# Mutations in a nanobody against inactive dihydropteroate synthase 2

The target is inactive dihydropteroate synthase 2 from Mycobacteriales.

Target sequence: MVDAVIGEVTAAAERAAAAGVARDRILIDPTHDFGKNTFHGLALLRHTKDLVNTGWPVLMALSNKDFVGETLGVGLTERLEGTLAATALAAAAGARMFRVHEVGPTRRVLEMVAAIQGERAPARTVRGLA

Starting nanobody (both chains numbered sequentially): QVQLVESGGGLVQAGGSLRLSCAVSGRTFSIYANGWFRQAPGKEREFVAGIIVIVGSTYVADSAKGRFTISRDNAKNSVYLQMDSLKPEDTALYYCAAAVPVLLGHFYEEADYYYWGQGTQVTVSS

The two are predicted to dock like this:
């Protein structure tokens, strides 16, 4: 299932390149495929590192929410926390490009992930340091 | 850790040109967006131009549109700002910045960028 999706998005990227689109202008987007159910969405998130390892730039568009709402049993206005959790896990797995609705909260989550991974210094370093 | 070092600033007469360079060094993380900001004395730092390296898209502030061009040379890990038709109001300290990760559509504010150089001075005389 997941391997088939990775194979399909990779093949589509290779076809675009063969058709003359410059390779550095091609993104793969695992959330593109219509007809995916919530179990497919969760499985693809578990395998975000495999998508990153294809070498194609990966776009994560996780704010679209149906799998979040179904997973948590919540409506559209209550999906933020679930979306941020998915975003944090994708970023930890190596995703670096995101399309989001909630910009401020998403930026803060991504800043925190980057800091945990040693890629970004804390904004303030007063506690426990001179 | 990503380091950004700007160069190419200086004094130029109005109507002249300068090319600013930003050398990117440090860890080999994919840098998905680079930008230039500037700060004139007594003013807030403002966006000048940005490039989303992976997709090649560029964005230029209205005040610089048609006069400034941003580009990247991946072989040299460098980002360039070509500034033509310079005006006295372009006088500022110019900073190179980088964003990892990238939020699509959000490249115009300081908060969108995580890594910053120390800046290079551009002075345009009338």
């Amino acid at each position: 299932m997941v391997d088939a999706v990775i194979g399909e998005v990779t093949a589509a990227a290779e076809r675009a390149a063969a058709a003359g689109v410059a390779r550095d202008r091609i993104l793969i987007d695992p959330t593109h495929d219509f007809g995916k159910n919530t179990f497919h969405g969760l499985a693809l998130l578990r395998h975000t590192k495999d998508l990153v390892n294809t070498g194609w730039p990966v776009l994560m568009a996780l704010s679209n929410k149906d799998f979040v709402g179904e997973t948590l049993g919540v409506g559209l206005t209550e999906r933020l926390e679930g979306t941020l959790a998915a975003t944090a896990l994708a970023a930890a797995a190596g995703a670096r490009m995101f399309r989001v609705h909630e910009v401020g909260p998403t930026r803060r989550v991504l800043e925190m992930v980057a800091a945990i991974q040693g890629e970004r210094a804390p904004a303030r370093t007063v506690r426990g340091l001179a | 850790q990503v380091q950004l070092v700007e160069s190419g600033g200086g004094l130029v007469q109005a109507g002249g040109s300068l090319r600013l360079s930003c050398a990117v060094s440090g860890r080999t993380f994919s840098i998905y967006a680079n930008g230039w900001f500037r700060q004139a004395p007594g003013k807030e730092r403002e966006f000048v131009a940005g490039i989303i390296v992976i997709v090649g898209s560029t964005y230029v502030a209205d005040s610089a549109k048609g006069r400034f061009t941003i580009s990247r040379d991946n072989a040299k890990n460098s980002v360039y700002l070509q500034m033509d038709s310079l005006k006295p109001e372009d006088t500022a300290l110019y900073y190179c910045a980088a964003a990892v990760p990238v939020l699509l559509g959000h490249f115009y504010e300081e908060a969108d960028y995580y890594y910053w150089g120390q800046g290079t001075q551009v002075t345009v005389s009338s």

All structures, and all judgments of whether a mutation strengthens, weakens or preserves binding, are computed rather than measured.

Step 1. Leu103Phe and Leu104Ile alter the binder's CDR3. Leu103 rests against target Phe98, Val100, Arg107 and Leu110, while Leu104 touches target Leu59 and Met97 and forms a backbone hydrogen bond with Phe98. Predicted binding is better than that of the starting design, and the variant becomes the current lead. Phe103 keeps the leucine's partners and adds the target's helical Val103 and Thr106. Ile104 retains the hydrogen bond but loses the packing. The larger ring plausibly fills this mostly nonpolar patch better, although the two mutations are not separated.

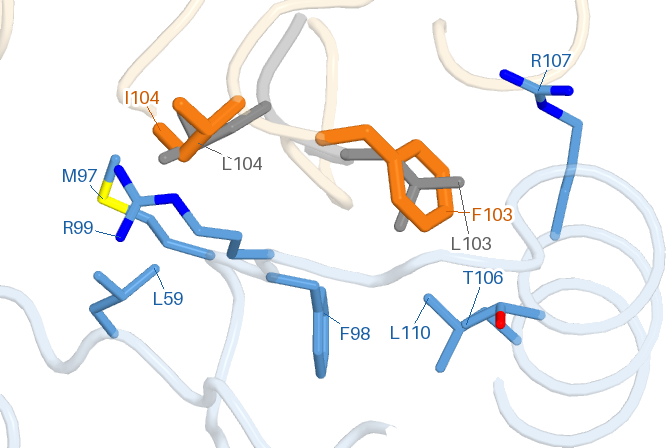
Leu103Phe and Leu104Ile near target Leu59, Met97, Phe98 and Leu110, with old side chains in gray, new ones in orange and target residues in blue. Only one of the repeated predictions is pictured each time, with dashes for its possible hydrogen bonds; only those that persist from model to model count as bonds in the text.

Step 2. Tyr32Val replaces a CDR1 ring that lies against target Pro57, Arg96 and Met97. The mutation is predicted to make the nanobody bind far worse. No reliable bound structure emerges, but valine is probably too short to cover the same surface.

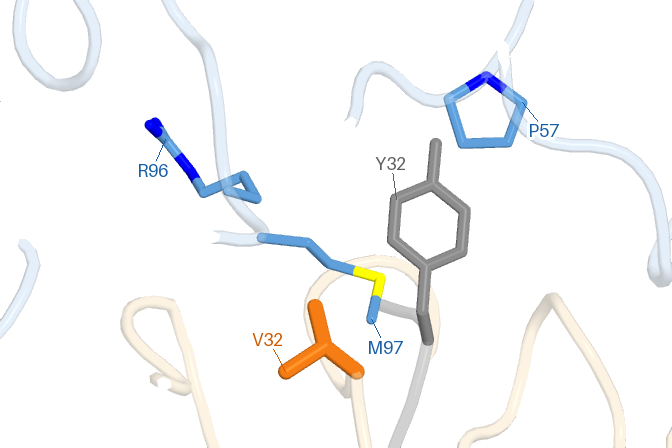
Tyr32Val beside target Pro57, Arg96 and Met97.

Step 3. Val102Arg and Phe103Tyr are combined in CDR3. Val102 touches target Met97 and makes backbone hydrogen bonds with Arg96 and Phe98, and Phe103 occupies the nonpolar patch. The variant is predicted to underperform the current lead by a wide margin, and its placement on the target is uncertain. A positive charge near target Arg96 or a hydroxyl in the patch could each be responsible.

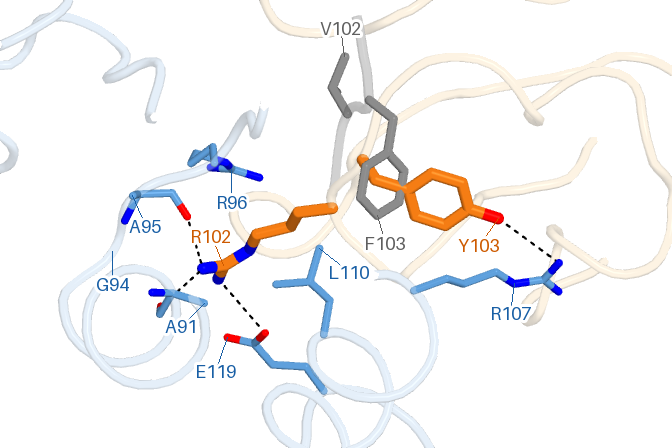
Val102Arg and Phe103Tyr, with target residues including Arg96, Arg107 and Leu110.

Step 4. Gly105Asp and Tyr114Trp are made in CDR3, where Gly105 has no stable contact and Tyr114 lies against target Ala114 and Arg120. The computed outcome is a large improvement, and this variant becomes the current lead. Asp105 forms a salt bridge with target Arg99, and Trp114 adds target Leu110 and Glu111 to the tyrosine's partners. Binder Ile104 now touches target Leu59 and Arg99, and binder Glu109 pairs with target Arg107. Both the charge pairing and the broader ring may contribute.

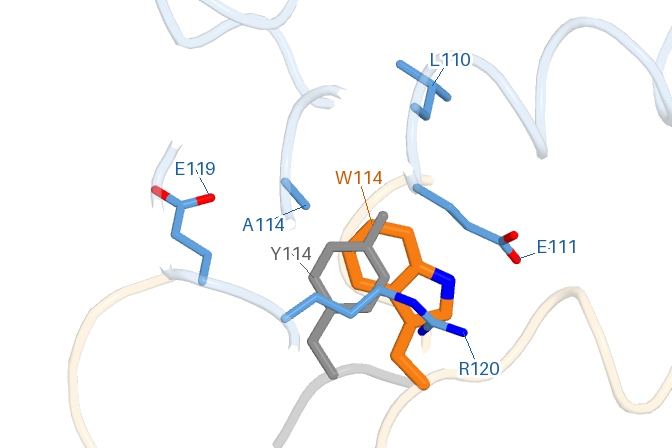
Tyr114Trp among target Leu110, Glu111, Ala114 and Arg120.

Step 5. Glu109Ala removes the CDR3 carboxylate that pairs with target Arg107. Predicted affinity falls, and the current lead stands. Ala109 makes no lasting contact, and binder Tyr32 loses touch with target Met97. The salt bridge appears useful even though binder Asp112 engages the same arginine.

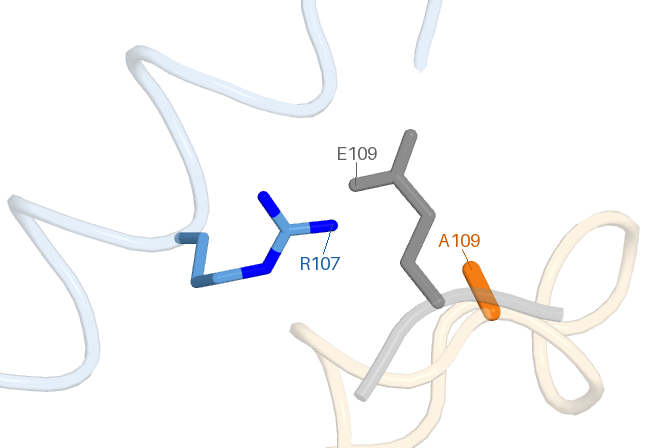
Glu109Ala beside target Arg107.

Step 6. Phe103Gly removes the CDR3 ring set among target Phe98, Val100, Val103, Thr106, Arg107 and Leu110. Binding is expected to be far worse than for the current lead, and the complex cannot be modelled with confidence. Glycine presumably leaves the patch empty and loosens the loop, which suggests that this side chain anchors the interface.

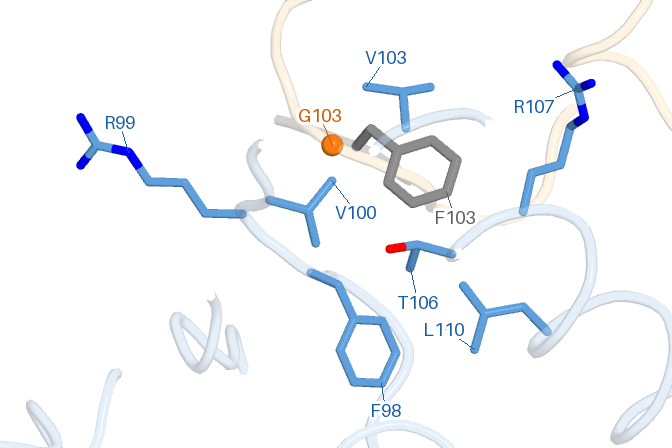
Phe103Gly with target Phe98, Val100, Val103, Thr106, Arg107 and Leu110.

Step 7. Tyr115Leu changes a CDR3 residue that only grazes target Glu119. The mutation makes the nanobody bind far worse in the prediction. Leu115 has no persistent contact, and binder Glu109 and Ala111 both lose target Arg107. In CDR2, Val53 and Ile54 gain contacts with target Asp24 and Ile26, respectively. The tyrosine's own slight contact does not explain so large a drop, so the rearrangement around Arg107 may matter more.

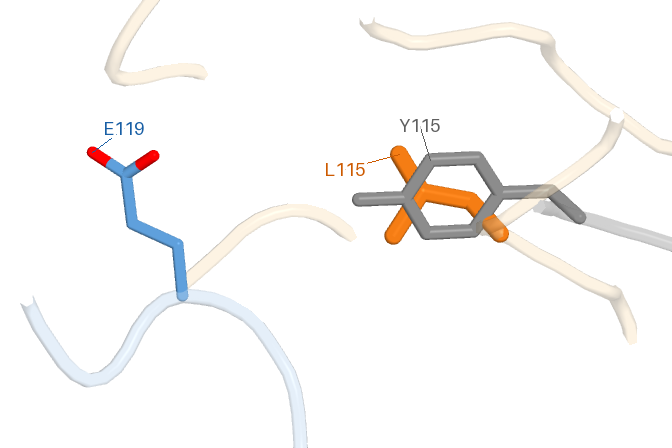
Tyr115Leu near target Glu119.

Step 8. His106Asp and Tyr115Asn are introduced in CDR3, where His106 leans on target Val103 and Tyr115 brushes target Glu119. The variant falls far short of the current lead in predicted binding. Asp106 still touches Val103, Asn115 has no stable partner, and binder Ile104 and Asp112 add packing on target Met97 and Arg107, respectively. A carboxylate may suit the nonpolar valine poorly, but the contacts do not identify a cause.

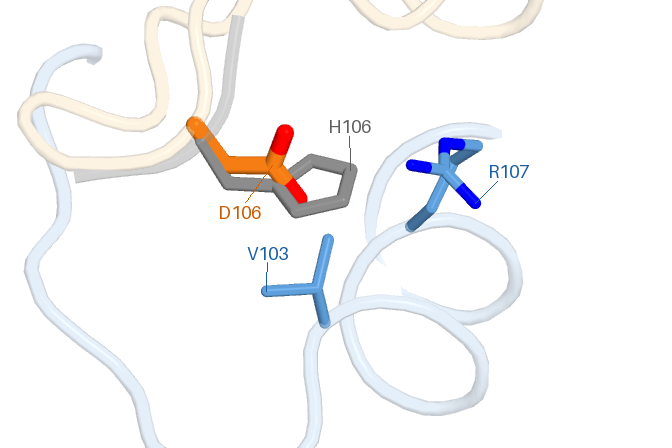
His106Asp near target Val103 and Arg107.

Step 9. Ile104Lys and Glu109Asn are combined in CDR3. Ile104 sits against target Leu59 and Arg99 and bonds through its backbone to Phe98, while Glu109 pairs with target Arg107. The predicted outcome is a steep decline, with no dependable binding orientation. Lysine would bring a positive charge toward Arg99, and asparagine cannot form a salt bridge, so both mutations may work against this arginine-rich surface.

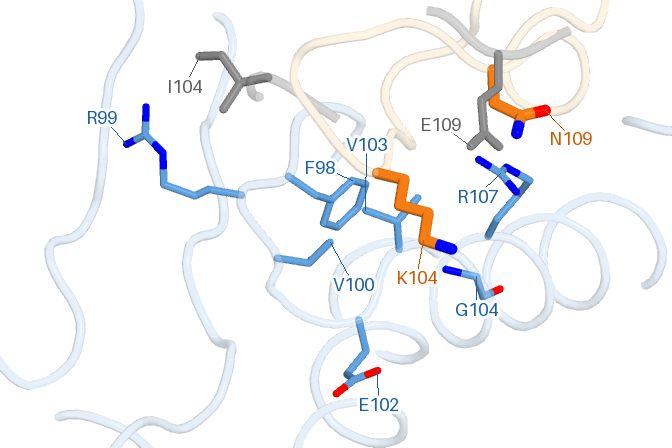
Ile104Lys and Glu109Asn, laid onto the earlier design's pose, near target Phe98, Arg99 and Arg107.

Step 10. Pro101Glu replaces a CDR3 proline in marginal contact with target Arg96 and Leu110. Modelled affinity drops, and the mutation is not kept. Glu101 rests on both residues without forming a salt bridge, and binder Trp114 loses target Glu111. An unpaired charge beside leucine, or the loss of proline's rigidity, may outweigh the added contact.

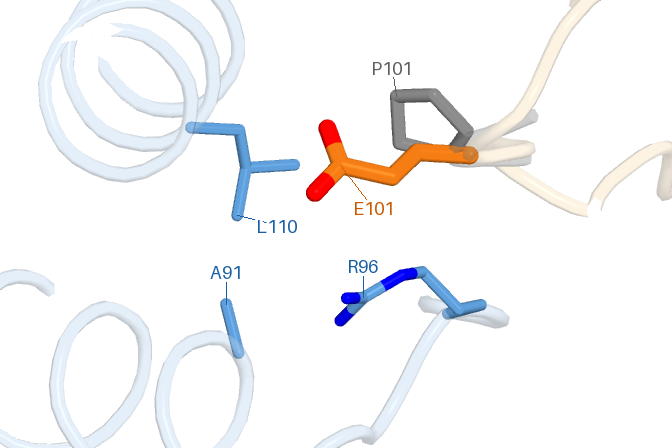
Pro101Glu near target Ala91, Arg96 and Leu110.

Step 11. Asp112Gly and Tyr115Lys remove, respectively, a CDR3 salt bridge to target Arg107 and a faint contact with target Glu119. Predicted binding is far weaker than that of the current lead. Neither new residue holds a contact, and binder Glu109 and Ala111 also lose Arg107. Binder Trp114 now touches that arginine, and binder Pro101 gains target Arg96 and Phe98. The loss of both salt bridges to Arg107 is a plausible cause, though it cannot be assigned to one mutation.

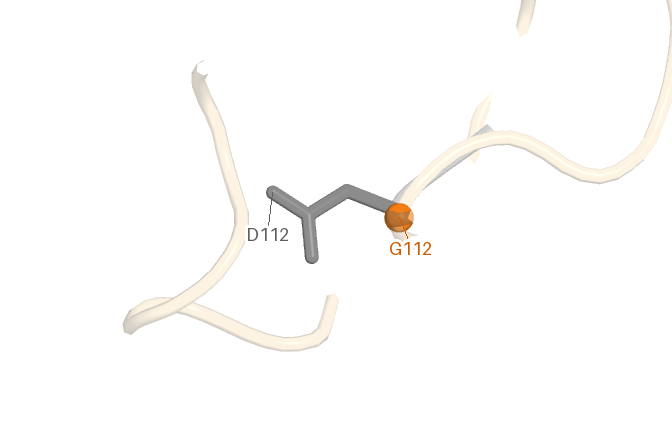
Asp112Gly, with the old binder laid onto the new pose and no target residue close enough to be drawn.

Step 12. Phe29Asp in CDR1 is paired with Tyr115Lys in CDR3. Phe29 has no stable target contact, and Tyr115 lies at the edge of target Glu119. The nanobody is predicted to bind about as well as before, and the current lead stands. Neither new residue engages the target, but the salt bridges to Arg107 survive. Binder Ile31 and Pro101 gain target Arg96, Pro101 also gains Phe98, and binder Tyr32 loses target Met97. Tyr115 is therefore replaceable in at least one setting, which points toward Asp112Gly in step 11, unless Phe29Asp offsets a cost here.

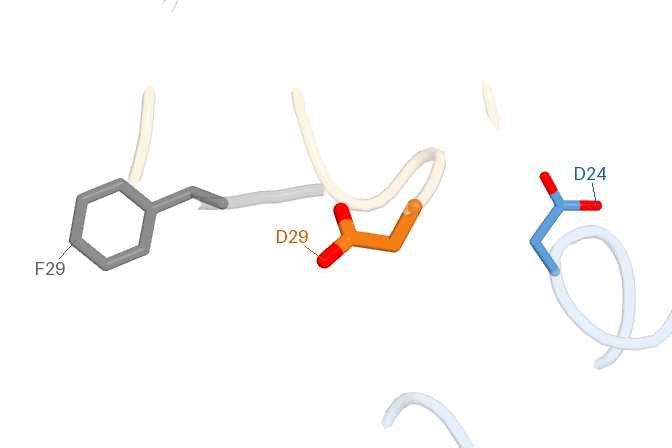
Phe29Asp near target Asp24, with the old binder laid onto the new pose.

Step 13. Pro101Ala and Asp105Ala are made in CDR3, where Pro101 lightly touches target Arg96 and Leu110 and Asp105 pairs with target Arg99. The variant is expected to underperform the current lead badly, and no convincing complex is obtained. It gives up both a backbone constraint and a salt bridge, and either loss could unsettle the loop.

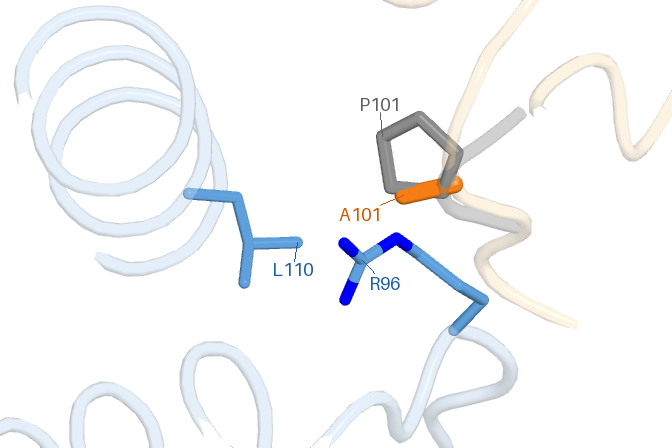
Pro101Ala near target Arg96 and Leu110.

Step 14. Phe103Trp and His106Val change the CDR3 ring in the nonpolar patch and the histidine resting on target Val103. The computed result is a large decline in binding, and the bound position is unresolved. Tryptophan may be too bulky for a site that accommodates leucine and phenylalanine, but the valine could also be at fault.

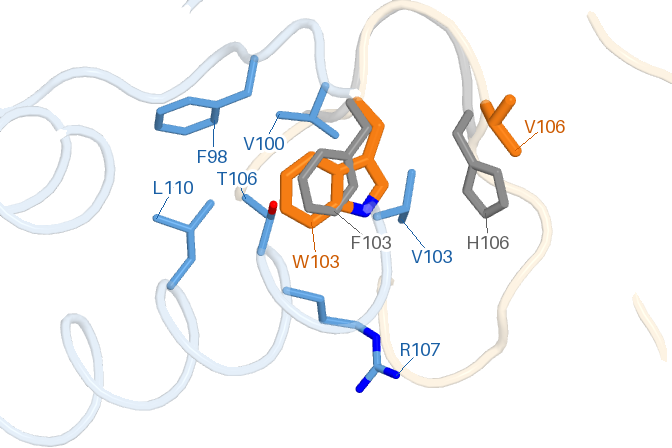
Phe103Trp and His106Val with target Phe98, Val103, Arg107 and Leu110.

Step 15. His106Phe alone replaces the CDR3 histidine that contacts target Val103. Predicted affinity falls sharply. Phe106 holds no steady contact, and packing on target Arg107 is lost by binder Ala111 and gained by binder Asp112. Greater hydrophobicity does not appear to be enough here. Histidine's particular shape or polarity may matter, consistent with the declines in the variants carrying aspartate or valine.

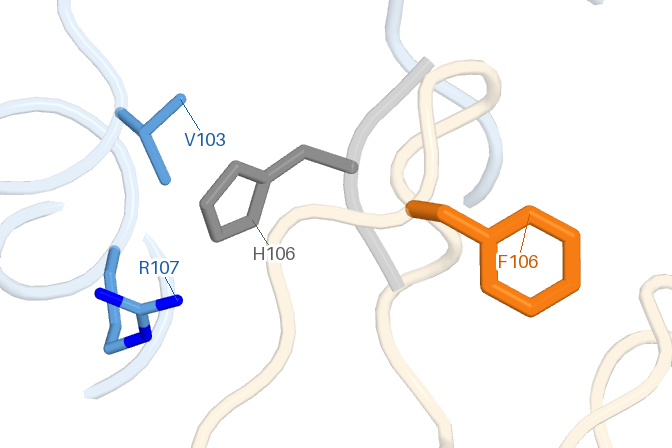
His106Phe near target Val103 and Arg107.

Step 16. Ala111Asp changes a CDR3 residue that rests against target Arg107. Binding is likely about equal to that of the current lead, which is retained. Asp111 keeps the contact and adds a backbone hydrogen bond to Arg107, but no salt bridge. Binder Pro101 gains target Phe98, while binder Val102 loses target Met97. With two acidic partners already, the arginine may have little to gain from a third.

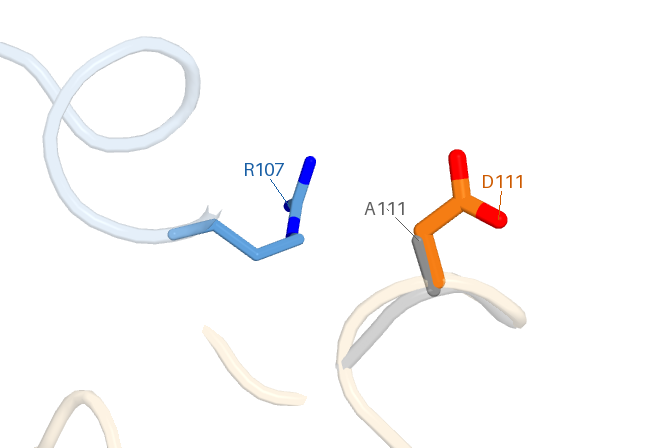
Ala111Asp beside target Arg107.

Step 17. Val102Asp replaces the CDR3 valine that touches target Met97 and bonds through its backbone to Arg96 and Phe98. The mutation is predicted to weaken binding greatly, and the model gives no trustworthy placement. Since the variant with arginine here also fares poorly, the position probably needs a nonpolar side chain that supports the backbone pairing, despite the nearby positive charge.

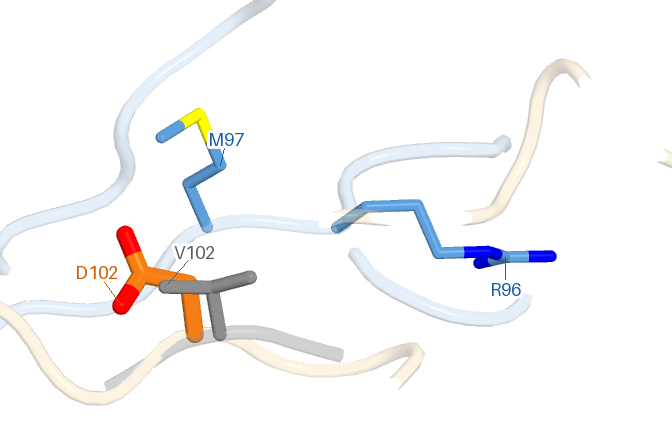
Val102Asp beside target Arg96 and Met97.

Step 18. Phe29Arg changes a CDR1 residue with no lasting target contact. The variant is predicted to outperform the current lead and takes its place. Arg29 makes no stable contact either, and binder Trp114 loses target Glu111. The contacts do not explain the gain.

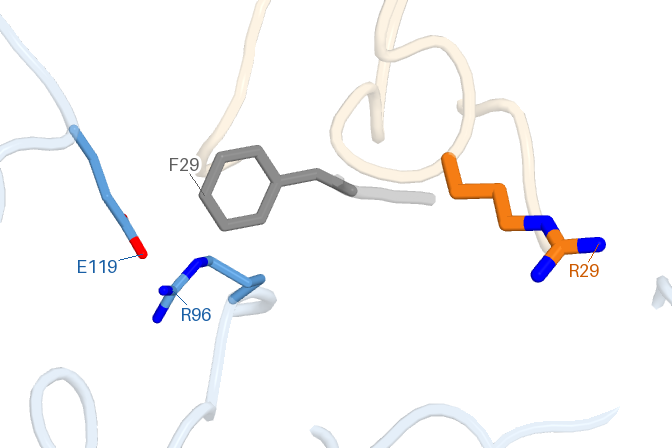
Phe29Arg with target Arg96 and Glu119.

The best design overall carries Phe29Arg, Leu103Phe, Leu104Ile, Gly105Asp and Tyr114Trp. It is predicted to bind far better than the starting nanobody, and its interface is modelled with confidence.

Final sequence: QVQLVESGGGLVQAGGSLRLSCAVSGRTRSIYANGWFRQAPGKEREFVAGIIVIVGSTYVADSAKGRFTISRDNAKNSVYLQMDSLKPEDTALYYCAAAVPVFIDHFYEEADYWYWGQGTQVTVSS

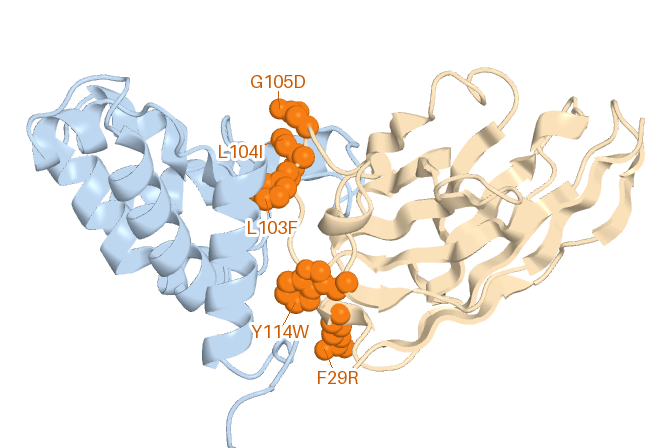
The whole final complex, with the target in pale blue, the binder in pale orange and side chains that differ from the start as orange spheres.

The predictions favor a CDR3 that pairs its backbone with target Arg96 and Phe98, using nonpolar residues at binder positions 102 and 104, here valine and isoleucine. Beside them, Phe103 fills the patch between the target's Phe98 strand and the helix bearing Val103 to Leu110. The binder's aromatic Tyr32 covers target Arg96 and Met97, its His106 rests on target Val103, and its Pro101 appears worth keeping.

Around this core, the predictions favor acidic side chains that reach the target's arginines: binder Asp105 for Arg99, and Glu109 and Asp112 for Arg107. Binder Trp114 lies against target Ala114 and Arg120, although its benefit is not separated from that of Asp105. Arginine at binder position 29 is favored for reasons that remain unclear.

The predictions disfavor removing the ring at binder position 32 or 103, placing charge at 101, 102 or probably 104, replacing His106, and giving up the salt bridges to target Arg107. Variants with tyrosine or tryptophan at 103 also fare poorly, though each carries a second mutation. Binder Tyr115 is safer retained despite its slight contact, since only one variant lacking it preserves predicted binding.